Interviewer: The target is a four helix bundle protein from Flammeovirga: MEEVVETFWKNELKKDFPEHEKTLNHLFETLDHILDLARDYYLCKHQIRILERREKEELCNQYQETLDELHNELSYFIKKYSNQINYKSK

The starting design is an antibody Fv, numbered sequentially along each chain: VH: EVKLVESGGGLVQPGGSLRLSCATSGFTFEDNSMAWVRQPPGKALEWLAFIGSKNLLFTTDYSASVKGRFTISRDNSQSILYLQMNTLRAEDSATYYCARVVLYSYNLDYWGQGTLVTVSA VL: QVLMTQTPLSLPVSLGDQASISCRSSQSLVNALGINFLEWYLQKPGQSPKLLIYKASNRESGVPDRFSGSGSGTDFTLKISRVEAEDLGVYYCFQGHYLEGTFGGGTKLEIK

Structure prediction before any mutation:
Amino acid sequence: MEEVVETFWKNELKKDFPEHEKTLNHLFETLDHILDLARDYYLCKHQIRILERREKEELCNQYQETLDELHNELSYFIKKYSNQINYKSK
Amino acid sequence: EVKLVESGGGLVQPGGSLRLSCATSGFTFEDNSMAWVRQPPGKALEWLAFIGSKNLLFTTDYSASVKGRFTISRDNSQSILYLQMNTLRAEDSATYYCARVVLYSYNLDYWGQGTLVTVSA
Amino acid sequence: QVLMTQTPLSLPVSLGDQASISCRSSQSLVNALGINFLEWYLQKPGQSPKLLIYKASNRESGVPDRFSGSGSGTDFTLKISRVEAEDLGVYYCFQGHYLEGTFGGGTKLEIK
Repeated sequence: MEEVVETFWKNELKKDFPEHEKTLNHLFETLDHILDLARDYYLCKHQIRILERREKEELCNQYQETLDELHNELSYFIKKYSNQINYKSK
Repeated sequence: EVKLVESGGGLVQPGGSLRLSCATSGFTFEDNSMAWVRQPPGKALEWLAFIGSKNLLFTTDYSASVKGRFTISRDNSQSILYLQMNTLRAEDSATYYCARVVLYSYNLDYWGQGTLVTVSA
Repeated sequence: QVLMTQTPLSLPVSLGDQASISCRSSQSLVNALGINFLEWYLQKPGQSPKLLIYKASNRESGVPDRFSGSGSGTDFTLKISRVEAEDLGVYYCFQGHYLEGTFGGGTKLEIK
């Protein structure tokens, strides 16, 4: 089911952003785009592991650049909305 | 060839308003974040404002020095970046640059030639 | 706001000298992947700034290999192994790790 796959992507993303789980949970509920980024991030990591095993270094490096961008985009949303959550709690 | 051309600078009185434009070509505009940076004569560069790419949902961020007075915006159909400057002060006098933010990171890899804004009574 | 402190403010050199410029940030610029969001720009007299180094140590296309960037976290260095006349100008470090970007105060590389 799609919801099971989506839960998997969310959980895998939280492993790479362990100090931001609360913010990510909020973002997954409020911004559909974050789920799209989580999917793309996971798929990119998965592809990198395949290419490393197959010694496709040039293509692996290209996917690593994409992963760095996806990580940066996720980090941007986390940073932008972390203060919003903390502000509301105070 | 990536090109950024600022326009709209000039002489303006304190309290006035001015809108700067940055015409872009040679790249897919909406796939890139954009920034404004200024430099008062003889002084250091100052980052002012950021507007995200489509992947960042065109979100905006501002330096504390201009937040609430300046508005960054983009017209993706015309490939033009804007900076609306309100409540101008003498300390806003500077050369204003637009810059492209690299799609995969926040590097300012291409800059326009700059447009001069002078705020004087 | 992240403070970016450059030293020295002025760096007089003779052509052919090695030059070293320091940039220190008030907060760490490294992300969880080990990427340092620290950049170096050169502004030659009468010109717009030009990107030299991104991610602390990566040269932008067309930048000569006599330029090298190093450092991690809060302390960064730009080195020019052999200064040429076209290297003269003002060097700026920049952090893009936080929502509000910040430039350093600049270092003027000039002839003795």

How does it sit?

Designer: All structures and binding effects here are model predictions, not laboratory measurements. Heavy F50, L56, L57 and light L99 cover a helical patch around target Y76 and F77. Heavy T59 and D61 hydrogen-bond to target Y76, and salt bridges join heavy D61 to target K80 and light K55 to target D68.

Interviewer: What does the mutation heavy Y106F do?

Designer: The tyrosine grazes target N72 and Y76. Predicted binding is about level, so the working design stays. Phenylalanine rests against target N72, suggesting the hydroxyl is dispensable here.

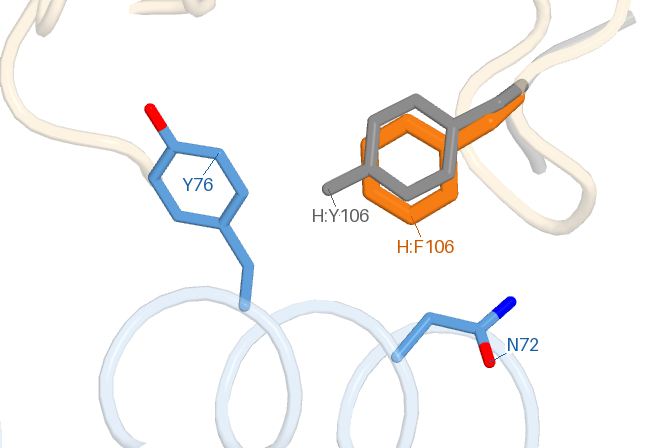
Heavy Y106F, with the old side chain gray, the new one orange, and target N72 and Y76 blue. The close-ups each come from a single predicted structure, whose polar contacts are dashed; only those that persist from model to model count as bonds in the text.

Interviewer: And heavy Y106F together with heavy S105D?

Designer: The serine, like the tyrosine, brushes target N72. Again the prediction hardly moves. Phenylalanine meets target N72 and Y76, aspartate finds no steady partner, and heavy N55 loses target E73.

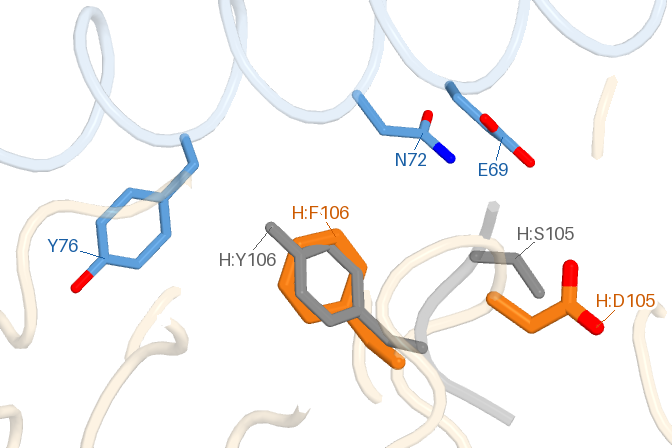
Heavy Y106F and S105D with target E69, N72 and Y76.

Interviewer: What about heavy L103F with light K55D?

Designer: The leucine skims target E69, while the lysine pairs with target D68. This is a predicted loss. Phenylalanine lies against target E69, but the salt bridge is gone. Putting an acid near target D68 may be the cost, though neither mutation is isolated.

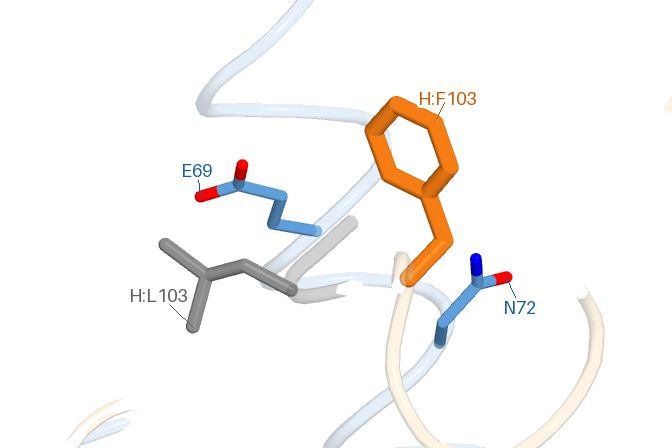
Heavy L103F near target E69 and N72, with the old binder overlaid on the new pose.

Interviewer: Suppose heavy L103F comes with heavy Y104F instead?

Designer: Both original residues touch target E69, the tyrosine more fully. The pair underperforms badly in silico, with no reliable pose. Two adjacent phenylalanines may suit this acidic surface poorly.

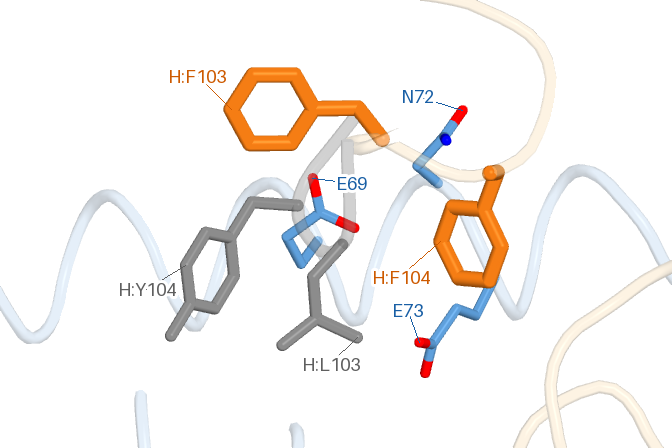
Heavy L103F and Y104F, overlaid on the earlier pose, with target E69, N72 and E73.

Interviewer: How do heavy S105R and light H97D fare?

Designer: The serine lightly touches target N72, and the histidine hydrogen-bonds to target K79 through both backbone and side chain. The predicted loss is large. The binder's placement becomes uncertain, so neither new charge can be singled out.

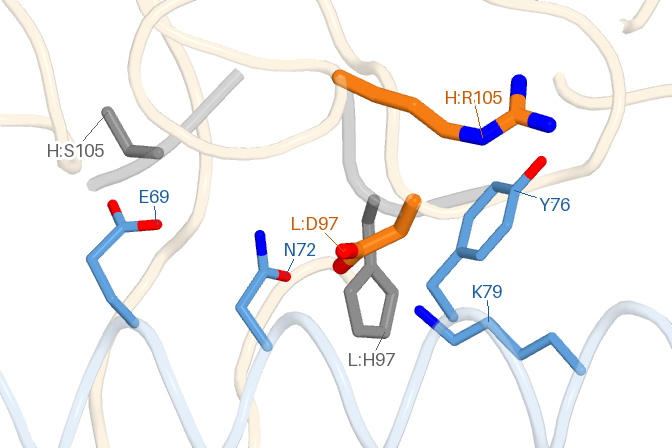
Light H97D and heavy S105R, overlaid on the earlier pose, with target E69, N72, Y76 and K79.

Interviewer: What happens with heavy T59V?

Designer: The threonine hydrogen-bonds to target Y76 and sits against both it and target K80. A large predicted loss follows, leaving no dependable pose. Valine is similar in shape but lacks the hydroxyl, so that hydrogen bond probably matters.

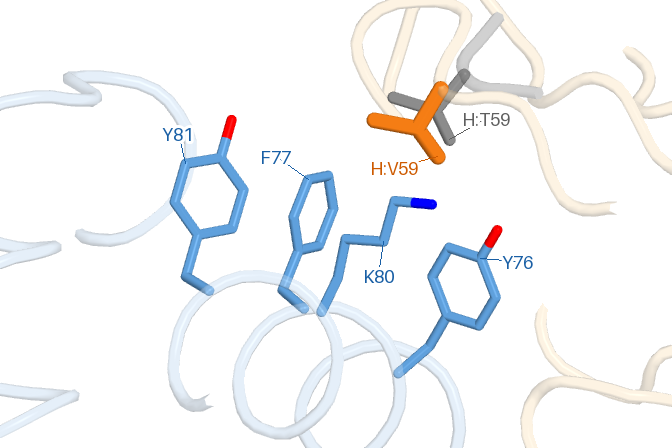
Heavy T59V with target Y76, F77, K80 and Y81.

Interviewer: And heavy Y106N with light N31R?

Designer: The tyrosine grazes target N72 and Y76, the light-chain asparagine target H71. In silico, this round greatly underperforms. The pose changes: arginine forms a salt bridge with target D40, close to the like-charged R39, and heavy N106 has no steady contact. A new salt bridge apparently need not mean a better interface.

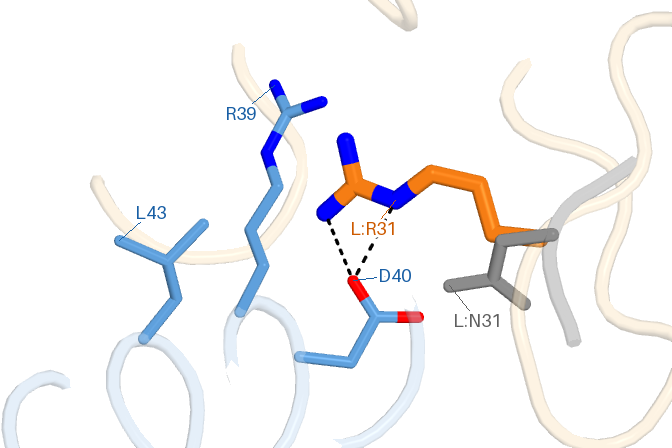
Light N31R near target R39, D40 and L43, with the old binder overlaid on the new pose.

Interviewer: What does heavy S105P do?

Designer: The serine makes only glancing contact with target N72. The result is a severe predicted loss, without a trustworthy pose. Proline restricts the backbone and removes its amide hydrogen, which may distort CDR-H3.

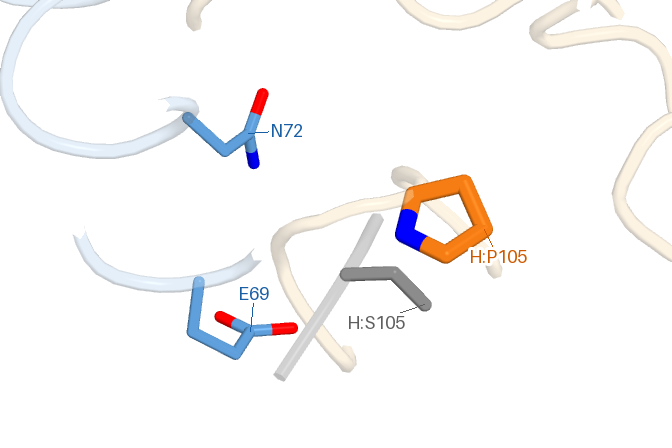
Heavy S105P, overlaid on the earlier pose, with target E69 and N72.

Interviewer: How about heavy Y104S?

Designer: The tyrosine leans on target E69. This is a predicted gain and becomes the working design. Serine hydrogen-bonds to target E65 and fits against D68 and E69. The backbones of heavy S104 and L103 both bond to target N72, and the leucine settles against target N72 and E73, although light I35 loosens from target D68. The smaller side chain probably lets the loop approach the helix.

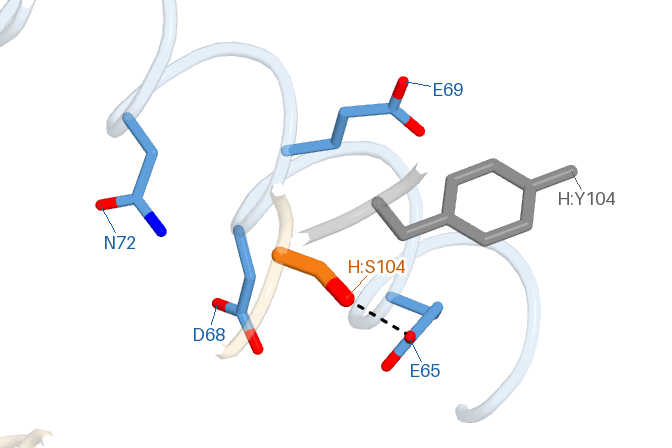
Heavy Y104S with target E65, D68, E69 and N72.

Interviewer: From there, what of heavy N55S with heavy L103I?

Designer: The asparagine hydrogen-bonds to target H33 and E73, and the leucine contacts target N72 and E73. Predicted binding is essentially unchanged, and neither mutation is kept. Both positions preserve their hydrogen bonds, which may explain the tolerance. Isoleucine shifts its packing to target E69, while heavy S104 loses its bond to target E65.

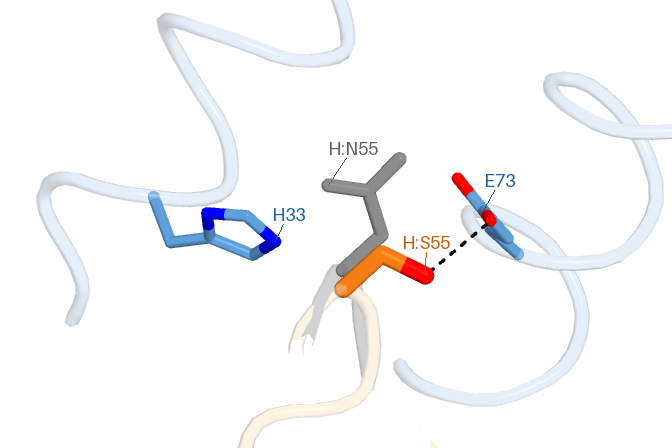
Heavy N55S with target H33 and E73.

Interviewer: And heavy L103E?

Designer: The leucine lies against target N72 and E73, its backbone bonded to the former. Glutamate underperforms sharply in silico, and no pose is convincing. Repulsion from target E69 and E73 is a plausible cause.

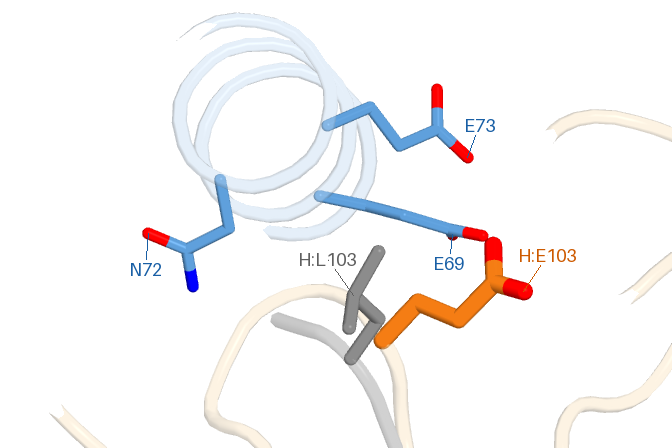
Heavy L103E, overlaid on the earlier pose, with target E69, N72 and E73.

Interviewer: What comes of heavy L56I?

Designer: The leucine nestles against target E73, Y76 and F77. The swap brings a predicted loss. Isoleucine touches the same residues, but heavy L103 loses packing with target N72, and heavy S104 loses target E65 and D68. Branching nearer the backbone may nudge the whole binder.

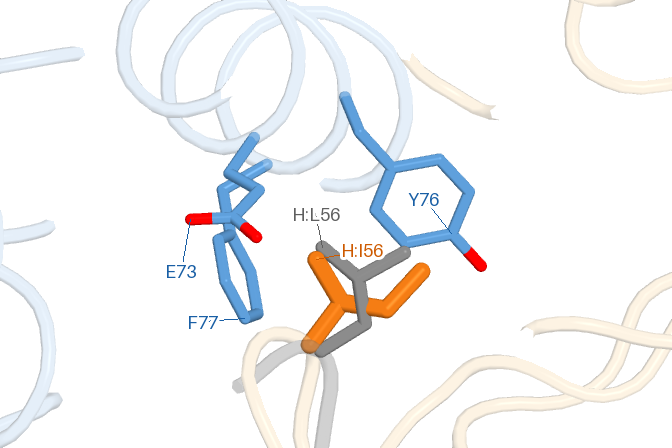
Heavy L56I with target E73, Y76 and F77.

Interviewer: How does heavy S104R do alongside light E100P?

Designer: The serine engages target E65, D68, E69 and N72, while the light-chain glutamate has no stable target contact. Together the mutations give a large predicted loss. Arginine retains only target E69 and N72. Packing also disappears between heavy D61 and target Y76, and between light L99 and target K79 and K80. Arginine's bulk or proline's effect on CDR-L3 could be responsible.

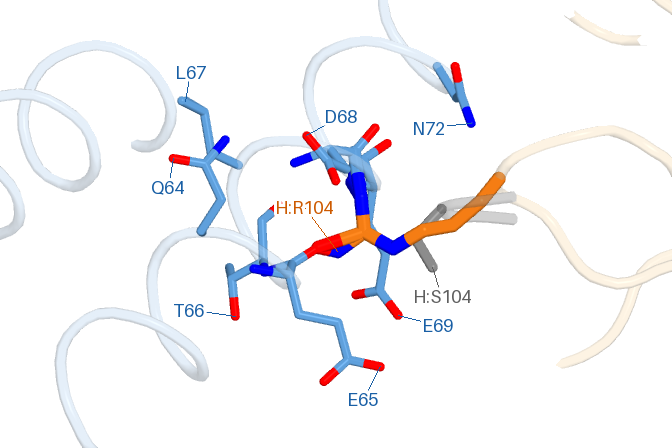
Heavy S104R with target E65, D68, E69 and N72.

Interviewer: And heavy F50K with light L99I?

Designer: Both original residues press against target Y76, and the leucine also reaches target K79 and K80. The variant underperforms by a wide margin in silico and cannot be placed reliably. Burying a charge or reshaping the leucine might disrupt this patch.

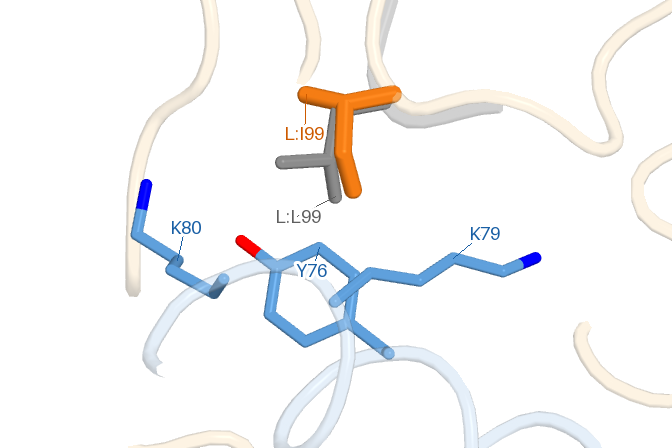
Light L99I, overlaid on the earlier pose, with target Y76, K79 and K80.

Interviewer: What about heavy F50W with heavy Y106P?

Designer: The phenylalanine meets target Y76, and the tyrosine now rests on target N72. This round is a predicted loss. Tryptophan finds no steady contact and proline scarcely reaches target N72. Light I35 regains target D68, but heavy L103 and S104 lose packing with target N72 and D68, respectively. Either mutation could disturb the fit.

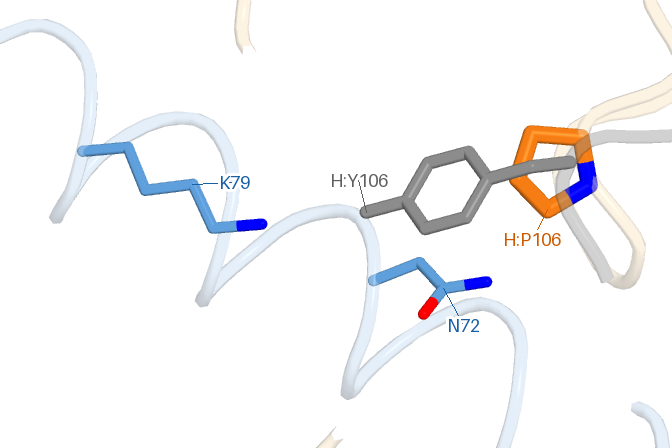
Heavy Y106P with target N72 and K79.

Interviewer: How do light I35N and light H97F fare?

Designer: The isoleucine brushes target D68, and the histidine now bonds to target K79 only through its backbone. The pair outperforms the working design in silico and is carried forward. Both contacts persist, while heavy S104 loses its bond to target E65. These contacts do not explain the predicted gain.

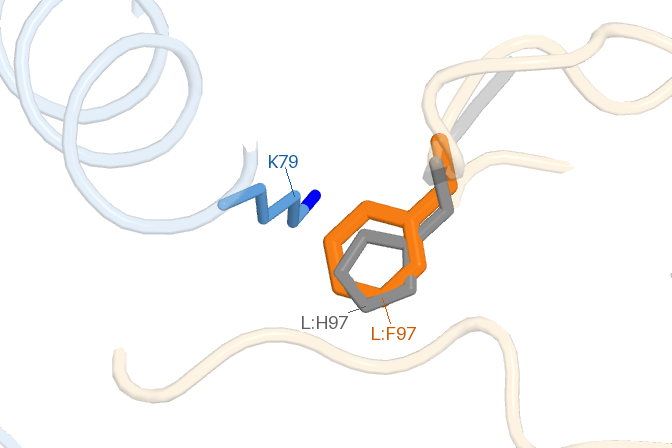
Light H97F with target K79.

Interviewer: And heavy L103I with light F37L?

Designer: The leucine contacts target N72 and E73, while the phenylalanine skims target N72. It is roughly a tie in silico, so neither is adopted. Isoleucine keeps the backbone bond and meets target E69. Other changes may cancel out: heavy S104 regains target E65 and light N31 settles against target H71, but heavy N55 loses its bond to target E73.

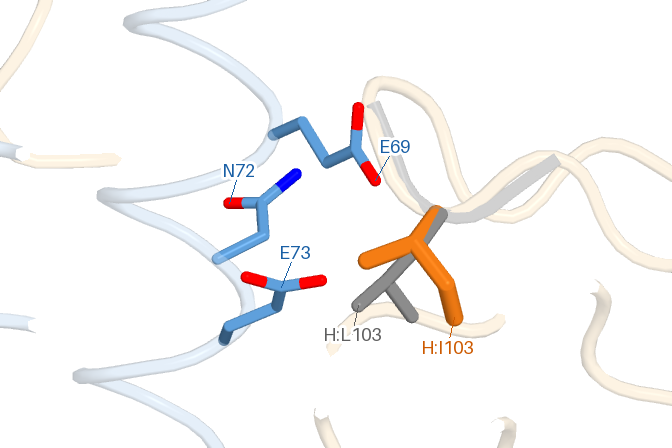
Heavy L103I with target E69, N72 and E73.

Interviewer: What if heavy L103I comes with light A32G?

Designer: The leucine again touches target N72 and E73, and the alanine grazes target D16 and H71. Predicted binding holds steady, and the working design stays. Isoleucine keeps its packing and backbone bond at target N72, while glycine brushes only target H71. The alanine's methyl seems to matter little.

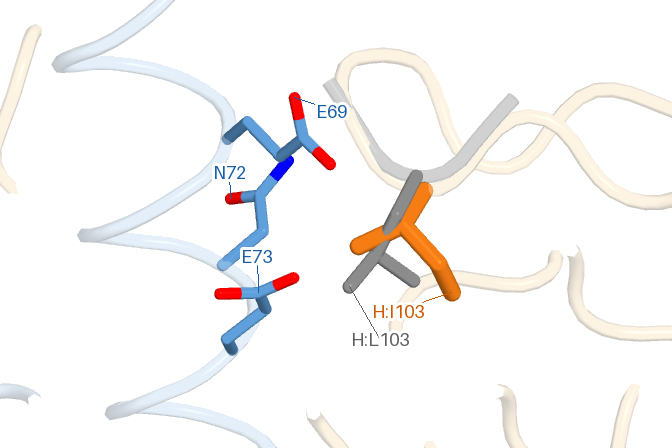
Heavy L103I beside target E69, N72 and E73.

Interviewer: Which design is best overall?

Designer: The one carrying heavy Y104S, light I35N and light H97F, a large predicted gain over the start: VH: EVKLVESGGGLVQPGGSLRLSCATSGFTFEDNSMAWVRQPPGKALEWLAFIGSKNLLFTTDYSASVKGRFTISRDNSQSILYLQMNTLRAEDSATYYCARVVLSSYNLDYWGQGTLVTVSA VL: QVLMTQTPLSLPVSLGDQASISCRSSQSLVNALGNNFLEWYLQKPGQSPKLLIYKASNRESGVPDRFSGSGSGTDFTLKISRVEAEDLGVYYCFQGFYLEGTFGGGTKLEIK

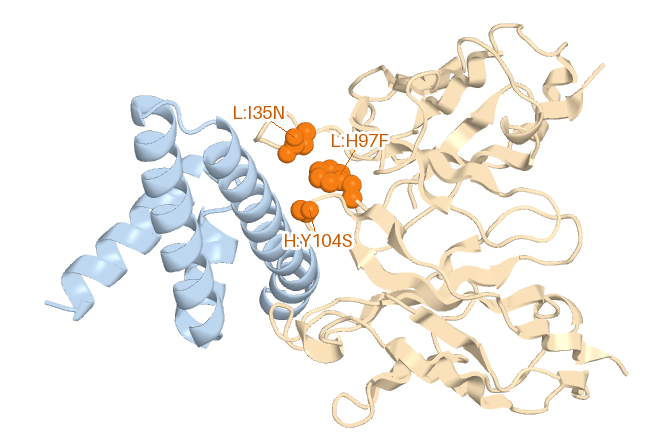
The final complex, with the target pale blue, the binder pale orange, and side chains that differ from the start as orange spheres.

Interviewer: What does this target want from a binder?

Designer: The predictions favor hydrophobic side chains around target Y76 and F77: phenylalanine at heavy 50, and leucines at heavy 56, heavy 57 and light 99. They favor polar anchors alongside: the heavy T59 hydroxyl for target Y76, an acid at heavy 61 for target K80, and a positive charge at light 55 for target D68. In CDR-H3 they prefer a small serine at heavy 104 and leucine or isoleucine at heavy 103, with both backbones bonding to target N72.

They disfavor glutamate at heavy 103, proline at heavy 105, valine at heavy 59 and isoleucine at heavy 56. Light N35 and F97 are favored as a pair, with their separate contributions unknown.